The surface this antibody Fv covers is a patch of short helices and connecting loops on the transcriptional regulator Xre from Sphingomonadales, with polar and greasy side chains close together. The structures and outcomes here are model predictions, and none has been tested experimentally.

The target sequence is: MERKSVVTRVPKVEVPVVDVAAIRASTGLSQSAFARSIGVPKGTLLNWEHGRRRPTGPAQVLLAMIAKKPSLVSELLR

The starting heavy and light chains are: VH: QVQLQQSDAELVKPGASVKISCKASGYTFTDYYIHWVKQKPEQGLEWIGYIFPEDGFTKYNEKFKGKATLTADKSSSTAYMQLNSLTSEDSAVYFCKMSPHEYWGQGTTLTVSS VL: DIVMTQSQKFMSTSLGNRVSVTCKASQNILKLVAWFQQKPGQSPKTLIYSASTRHSGVPDRFTGSGSGTDFTLTINNVQSEDLAEYFCQQFYNYPNTFGGGTKLEIK

The predicted pose of the binder on its target:
Amino acid sequence: MERKSVVTRVPKVEVPVVDVAAIRASTGLSQSAFARSIGVPKGTLLNWEHGRRRPTGPAQVLLAMIAKKPSLVSELLR
Amino acid sequence: QVQLQQSDAELVKPGASVKISCKASGYTFTDYYIHWVKQKPEQGLEWIGYIFPEDGFTKYNEKFKGKATLTADKSSSTAYMQLNSLTSEDSAVYFCKMSPHEYWGQGTTLTVSS
Amino acid sequence: DIVMTQSQKFMSTSLGNRVSVTCKASQNILKLVAWFQQKPGQSPKTLIYSASTRHSGVPDRFTGSGSGTDFTLTINNVQSEDLAEYFCQQFYNYPNTFGGGTKLEIK
Repeated sequence: MERKSVVTRVPKVEVPVVDVAAIRASTGLSQSAFARSIGVPKGTLLNWEHGRRRPTGPAQVLLAMIAKKPSLVSELLR
Repeated sequence: QVQLQQSDAELVKPGASVKISCKASGYTFTDYYIHWVKQKPEQGLEWIGYIFPEDGFTKYNEKFKGKATLTADKSSSTAYMQLNSLTSEDSAVYFCKMSPHEYWGQGTTLTVSS
Repeated sequence: DIVMTQSQKFMSTSLGNRVSVTCKASQNILKLVAWFQQKPGQSPKTLIYSASTRHSGVPDRFTGSGSGTDFTLTINNVQSEDLAEYFCQQFYNYPNTFGGGTKLEIK
């Protein structure tokens, strides 16, 4: 029997805490090549890697997927 | 051909400073990190820190803050590591390494002798 | 700091054999590990990155495997030039720590 809850917790998508530079390094791609592959300006990627800006929500999800499977970039995101 | 060419071995006195260079060729210098690594024969490898030449951004292992200072000169495609207040504990081989691709320089031996 | 443990400090083998060098991380590091070969008096050379991707020019007798905390470098058909020390390094978090190394000797 399911328990009624007064407080409903929204499930949170858990994104691994891995820095953007480490994620990119795992792909073997230069900063310029990685930026092109995921469709962002190099300057945006630079700011993500150095903490001046955070990736947007969709970019966070993409980065999390790449962190789990670095070959994703060469397989799908040419 | 990617190459990281480091400066020659150094013999210095305690208390001095030294600046080790790492000249890059065969790739776009501003597109890759340069990492620095310390190796002592019986103590393995220690990560010192990195620099990104495009914007000069650095990160240091806390153990090496105040000891090492990393800089880069984009016009000469050369990264530098300055080590200050040298003691015998700083005697080691120091490597630069690009990231990603992980090509290594040939190493620079530093001997601090009283 | 993430501790990378190579439990075998020293290994001996014969030419043509298969050997496996292990590296264990103190926490989950996904596949963010690289393997290096270092011969006496030389700089390290990269063999494997991202746990299993061979670096350019590395013979296919070198393979890497593992994910999470347990990683293995396997050398098939050991050759005389494989006499070296082998290190792992994690890239998951800073400082990017190294394993203590495994020296391969050929009898």

Numbering runs sequentially along each chain rather than by an antibody scheme. Each variant is made from, and compared with, the best design so far, the parent sequence.

Heavy D31 in CDR-H1 hydrogen bonds to target S30, Q31 and S32 and forms a salt bridge with K42, while heavy Y33 bonds to target E49 and H50. How does heavy D31A/Y33W bind compared with the parent sequence? Far more weakly, the prediction says, and no reliable pose emerges. Alanine cannot make the aspartate's side-chain bonds, and tryptophan lacks the tyrosine hydroxyl, so either could be responsible.

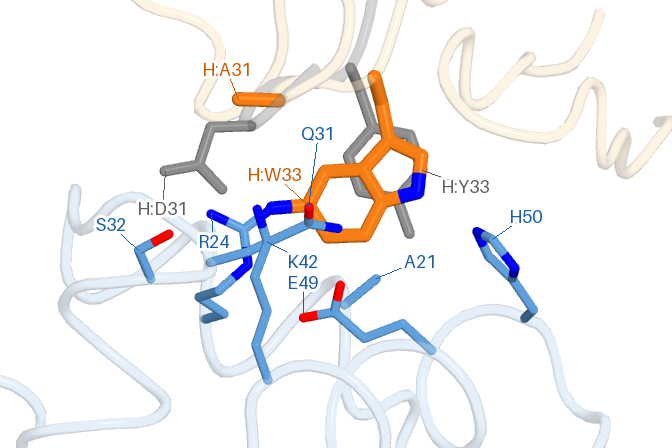
Heavy D31A/Y33W near target S32, K42, E49 and H50, with old side chains gray, new ones orange and target residues blue. These views use one predicted model apiece and draw its polar contacts as dashes; a bond that most other predictions lack is treated as absent in the text.

Heavy F52 in CDR-H2 rests against target Q31, L46 and H50, and heavy H101 in CDR-H3 bonds to the target G28 backbone. What would you expect from heavy F52Y/H101L? Expect much weaker binding. The tyrosine adds a bond to target Q31, but leucine merely leans on G28, and heavy D31 loses bonds to target S30 and S32. A small shift may be costing more than the new bond returns.

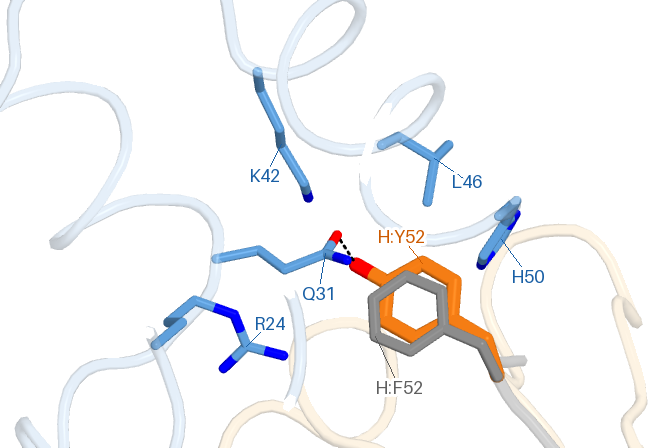
Heavy F52Y beside target Q31, L46 and H50.

Heavy T30 grazes target K42, heavy P100 lies against target A25 and G28, and heavy H101 bonds to that glycine's backbone. Is a colleague right that heavy T30D/P100Q/H101Q binds more poorly? Yes, the model has it far weaker, with no dependable placement. Losing the compact, rigid proline may reshape CDR-H3, though the three substitutions cannot be separated.

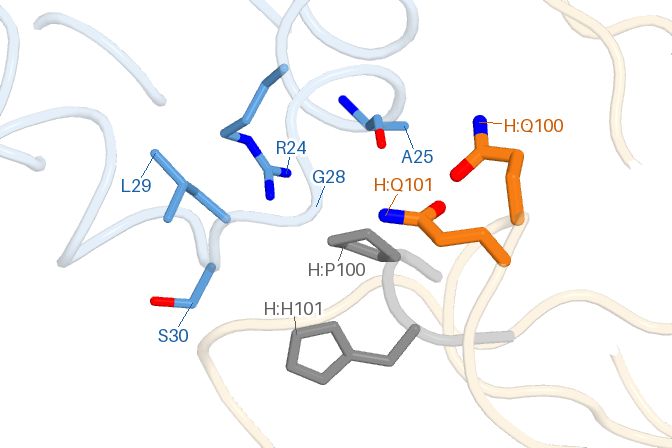
Heavy P100Q/H101Q overlaid on the parent pose near target A25 and G28.

Light L30 in CDR-L1 contacts target A67, and light Y92 in CDR-L3 contacts target V18. Is light L30I/Y92F an upgrade or a downgrade? A predicted upgrade, and it becomes the parent sequence. Isoleucine keeps the A67 contact, phenylalanine only brushes target P16 and D19, and light L32 now meets target A22. The greasy surfaces may settle together better, but the contacts give no clear explanation.

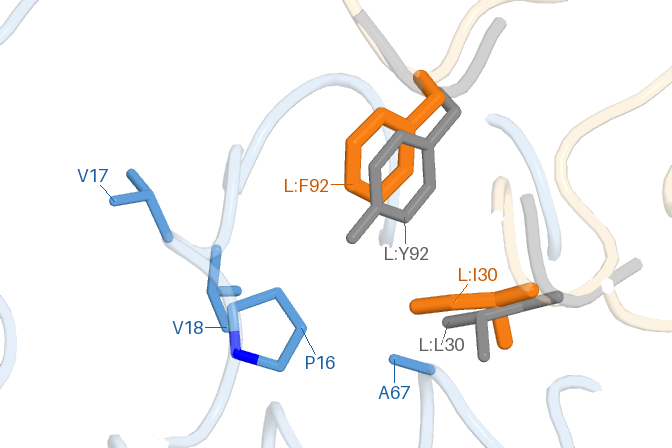
Light L30I/Y92F near target P16, V18 and A67.

Heavy F52 still rests on target Q31, L46 and H50, heavy H101 now has no steady partner, and light K31 skims target K68. What does heavy F52N/H101M with light K31R do to affinity? It raises the computed affinity, so all three are carried forward. Asparagine hydrogen bonds to target Q31 and H50, and heavy E54 gains contact with target K42 and L46, while the methionine and arginine touch the target only lightly. A small polar residue plausibly suits position 52, though it is not tested alone.

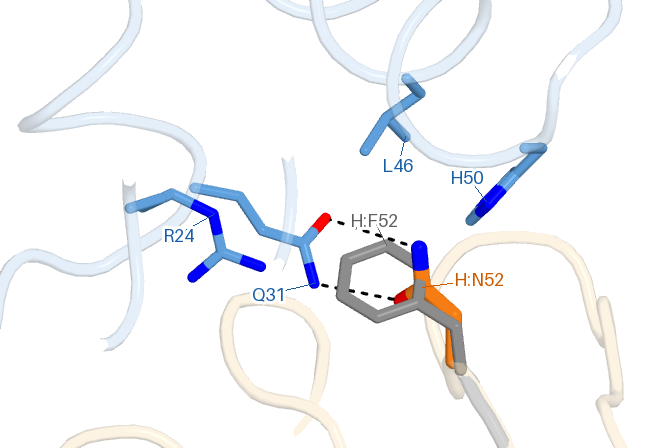
Heavy F52N beside target Q31, L46 and H50.

Heavy F57 lies against target H50, and heavy S99 just reaches target R24 and A25. How does heavy F57W/S99P compare? It is modelled to bind more weakly. The larger ring extends to target R52, but proline finds no steady contact, and light Y49 leaves target G28. Either the ring's bulk or an altered CDR-H3 backbone could be the cause.

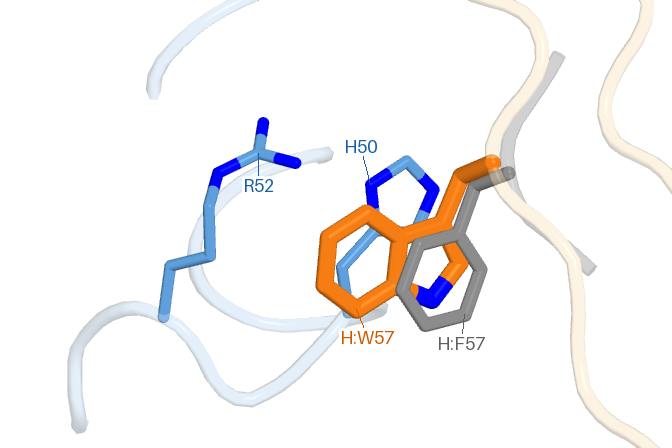
Heavy F57W beside target H50 and R52.

Heavy D55 bonds to target H50 and forms a salt bridge with R52, while light Y94 bonds to target D19. What should we expect from heavy D55I with light Y94E? Much weaker binding is predicted, without a trustworthy pose. Isoleucine cannot pair with an arginine, and glutamate would probably be repelled by target D19.

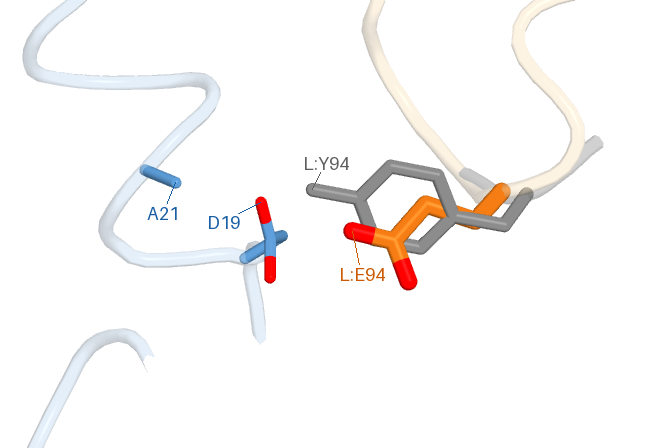
Light Y94E overlaid on the parent pose near target D19 and A21.

Heavy Y50 brushes target E49 and H50, heavy P100 fits against target A25, G28 and L29, and light Y94 holds target D19. Suppose someone claims that heavy Y50M/P100V with light Y94I weakens binding; would you agree? The model does, by a wide margin, and cannot place the variant with confidence. Isoleucine offers D19 no hydrogen bond, and valine may fail to hold the loop as proline does.

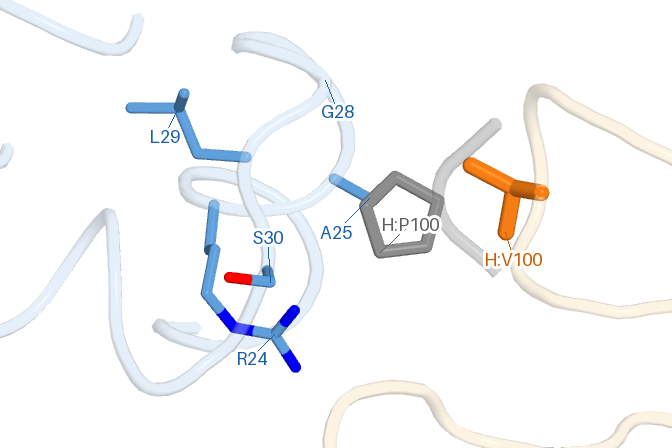
Heavy P100V overlaid on the parent pose near target A25, G28 and L29.

Heavy D55 pairs with target H50 and R52, and heavy F57 also touches that histidine. Is heavy D55T/F57W a step up or down? A step down in predicted binding. Threonine only rests against target H50, and tryptophan again reaches R52. That extra contact probably cannot replace a salt bridge, and tryptophan may itself be a liability, since both variants carrying it fall behind.

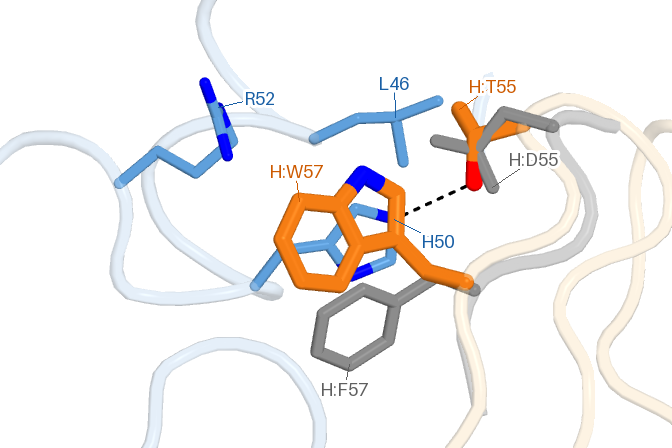
Heavy D55T/F57W near target L46, H50 and R52.

Light R31 skims target K68 and P70, while light F91 covers target A22, A25 and S26. What happens to affinity with light R31Y/F91A? The predicted affinity falls. Tyrosine bonds to the target A67 backbone and lies against P70, but alanine scarcely reaches A22, and light S50 no longer presses on target S26. The gap left by the phenylalanine likely outweighs the gain at the edge.

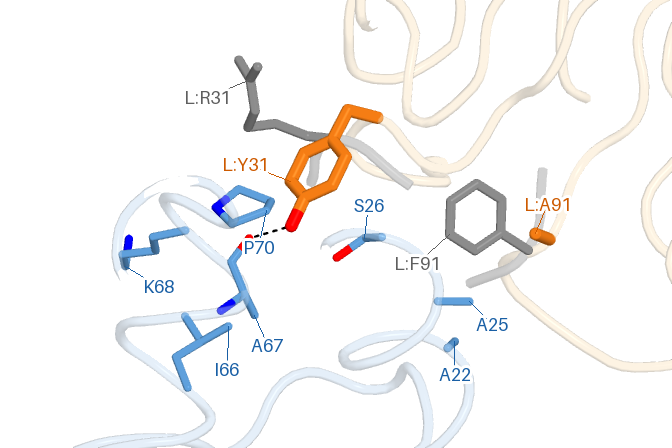
Light R31Y/F91A near target A22, A25, S26, A67 and P70.

Heavy Y33 touches target A21, Q31 and H50 and bonds to E49, and light Y49, a framework residue, meets target S26 and G28. How does heavy Y33L with light Y49I fare? Its computed binding is far weaker, and its position is uncertain. Both substitutions give up a broad ring, and leucine cannot bond to target E49, which may explain the loss.

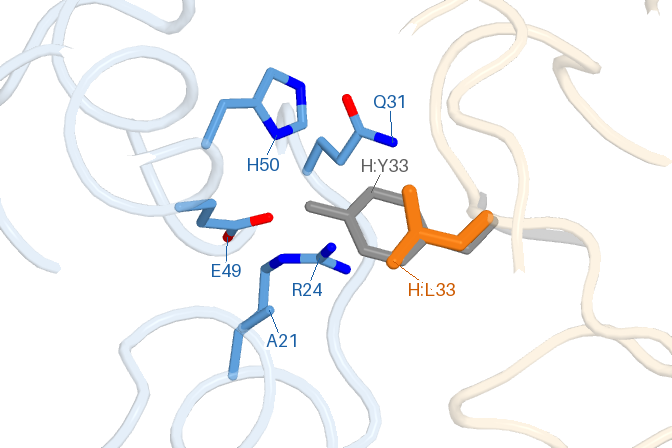
Heavy Y33L overlaid on the parent pose near target A21, E49 and H50.

Heavy Y33 reaches from target A21 to E49, and heavy P100 sits by target A25, G28 and L29. What do you anticipate for heavy Y33G/P100I? Expect far weaker binding; no convincing complex is found. Glycine presumably leaves a cavity, while isoleucine may crowd the target's turn or loosen CDR-H3.

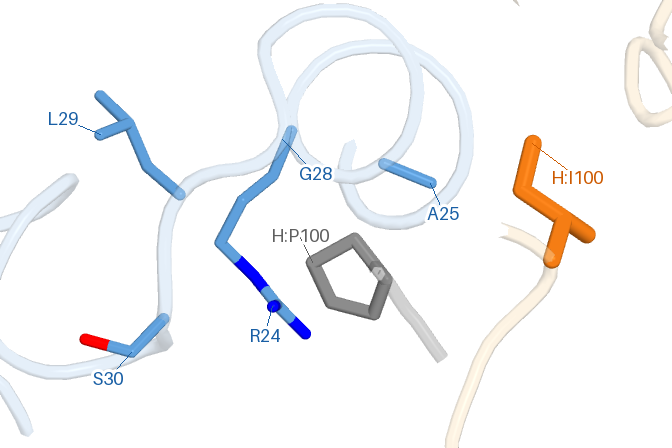
Heavy P100I overlaid on the parent pose near target A25, G28 and L29.

Heavy D31 engages target S30, Q31, S32 and K42, and heavy N52 bonds to target Q31 and H50. Is it true that heavy D31N/N52Q binds worse? Yes, far worse in the prediction. Asparagine still bonds to target S32 and K42 but loses the salt bridge and the S30 bond, and the longer glutamine keeps the bond to Q31 but not to H50. Charge at 31 and length at 52 may both matter.

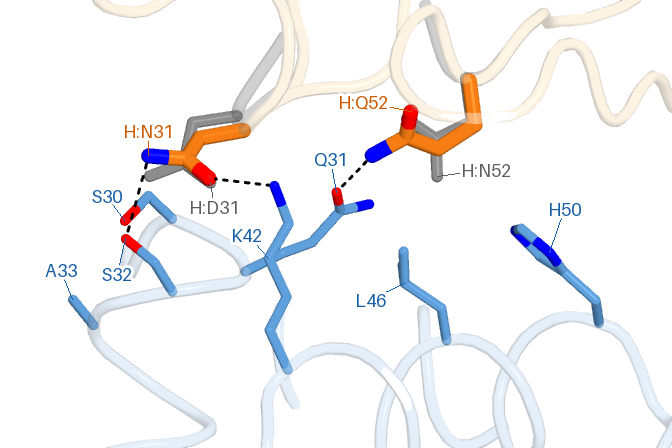
Heavy D31N/N52Q near target S30, Q31, S32, K42 and H50.

Light I30 contacts target A67 and K68, while light L32 only grazes target V18, A22 and S26. Is light I30L/L32M a gain or a loss? A predicted gain, making this the parent sequence. The restored leucine keeps target A67, and methionine nestles among target V18, A22, I23, S26 and A67. Its flexible, unbranched chain probably fills this greasy hollow better, although the two substitutions arrive together.

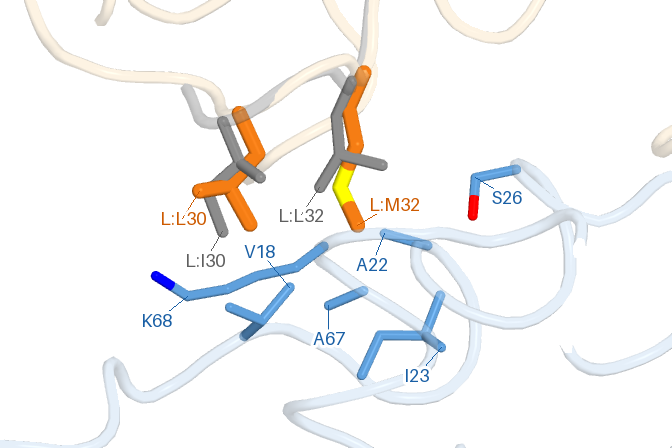
Light I30L/L32M among target V18, A22, I23, S26 and A67.

Heavy D31 retains its bonds around target S30, S32 and K42, and heavy Y33 bonds to target E49 and H50. What does heavy D31L/Y33W do to affinity? It sharply reduces the modelled affinity. Leucine keeps only backbone bonds to target Q31, tryptophan bonds to Q31 instead of E49 and H50, and heavy D55 loses its salt bridge to target R52. The polar network seems to unravel beyond the substituted sites.

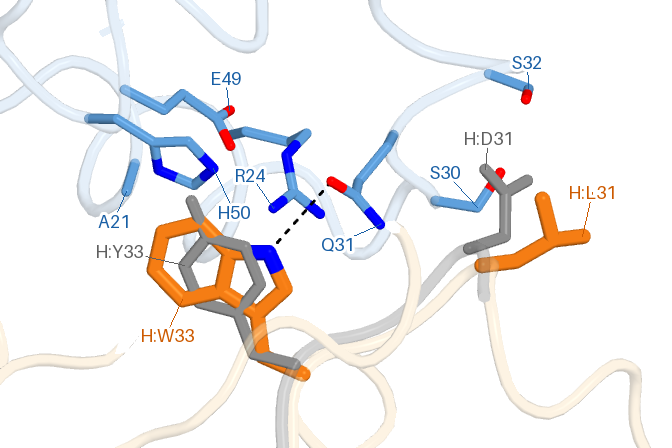
Heavy D31L/Y33W near target S30, Q31, S32, E49 and H50.

Heavy D31 holds the target's serines and K42, and light L30 rests on target A67. How does heavy D31T with light L30P bind? Far more weakly by prediction, with no settled pose. Threonine has no charge to offer target K42, and proline may distort CDR-L1.

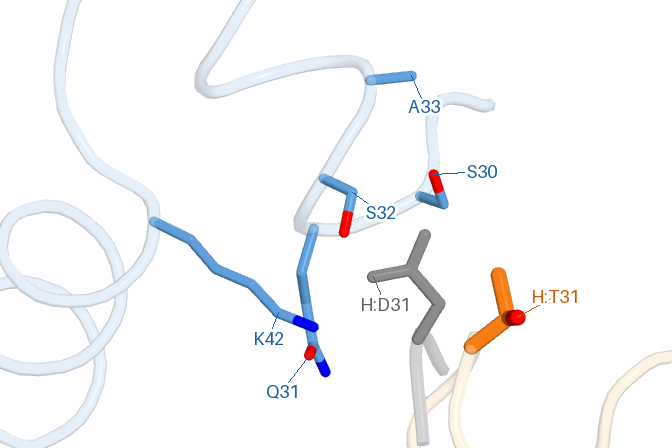
Heavy D31T beside target S30, S32 and K42.

Heavy Y32 lies against target S30, heavy P100 against target A25, G28 and L29, and heavy M101 barely meets G28. What would you forecast for heavy Y32F/P100N/M101L? Much weaker binding is expected, and the model cannot say where the variant sits. Every variant lacking heavy P100 fares this way, which suggests that the proline matters, though it is never changed alone.

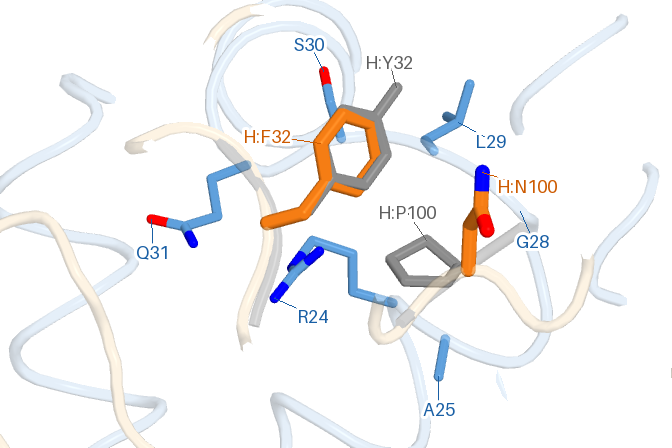
Heavy Y32F/P100N overlaid on the parent pose near target A25, G28 and S30.

The best design therefore carries heavy F52N/H101M and light K31R/L32M/Y92F. It is predicted to bind far better than the starting antibody, with a confidently modelled interface.

Its chains are: VH: QVQLQQSDAELVKPGASVKISCKASGYTFTDYYIHWVKQKPEQGLEWIGYINPEDGFTKYNEKFKGKATLTADKSSSTAYMQLNSLTSEDSAVYFCKMSPMEYWGQGTTLTVSS VL: DIVMTQSQKFMSTSLGNRVSVTCKASQNILRMVAWFQQKPGQSPKTLIYSASTRHSGVPDRFTGSGSGTDFTLTINNVQSEDLAEYFCQQFFNYPNTFGGGTKLEIK

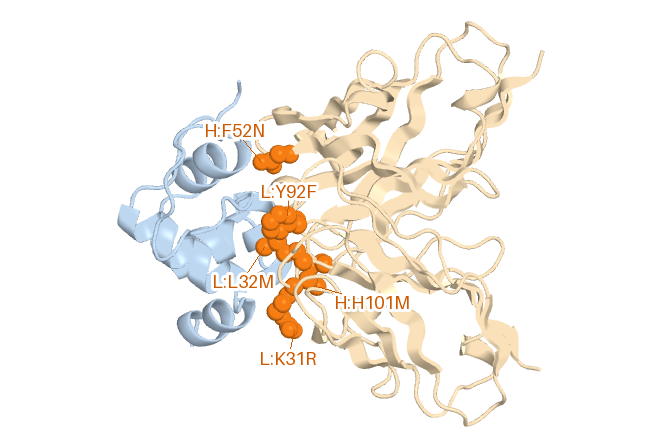
The final complex, with the target pale blue, the binder pale orange and side chains that differ from the start as orange spheres.

So what does this target want? On the heavy side, the predictions favor precisely placed polar groups: aspartate at 31 for target S30, S32 and K42, tyrosine at 33 for target E49 and H50, a short amide at 52 for target Q31 and H50, and acids at 54 and 55 for target K42 and R52. They also favor keeping heavy F57 against target H50 and heavy P100 against the turn at target G28.

On the light side, they favor hydrophobic packing, with methionine at 32 in the hollow by target A22 and I23, phenylalanine at 91 over target A25, leucine at 30 on target A67 and phenylalanine at 92 on target V18, plus tyrosine at 94 to bond with target D19. Since substitutions always come in groups, these single-position preferences are inferences. The predictions argue against neutralizing heavy D31 or D55, replacing heavy Y33 or P100, enlarging heavy N52 or F57, shrinking light F91, or placing an acid opposite target D19.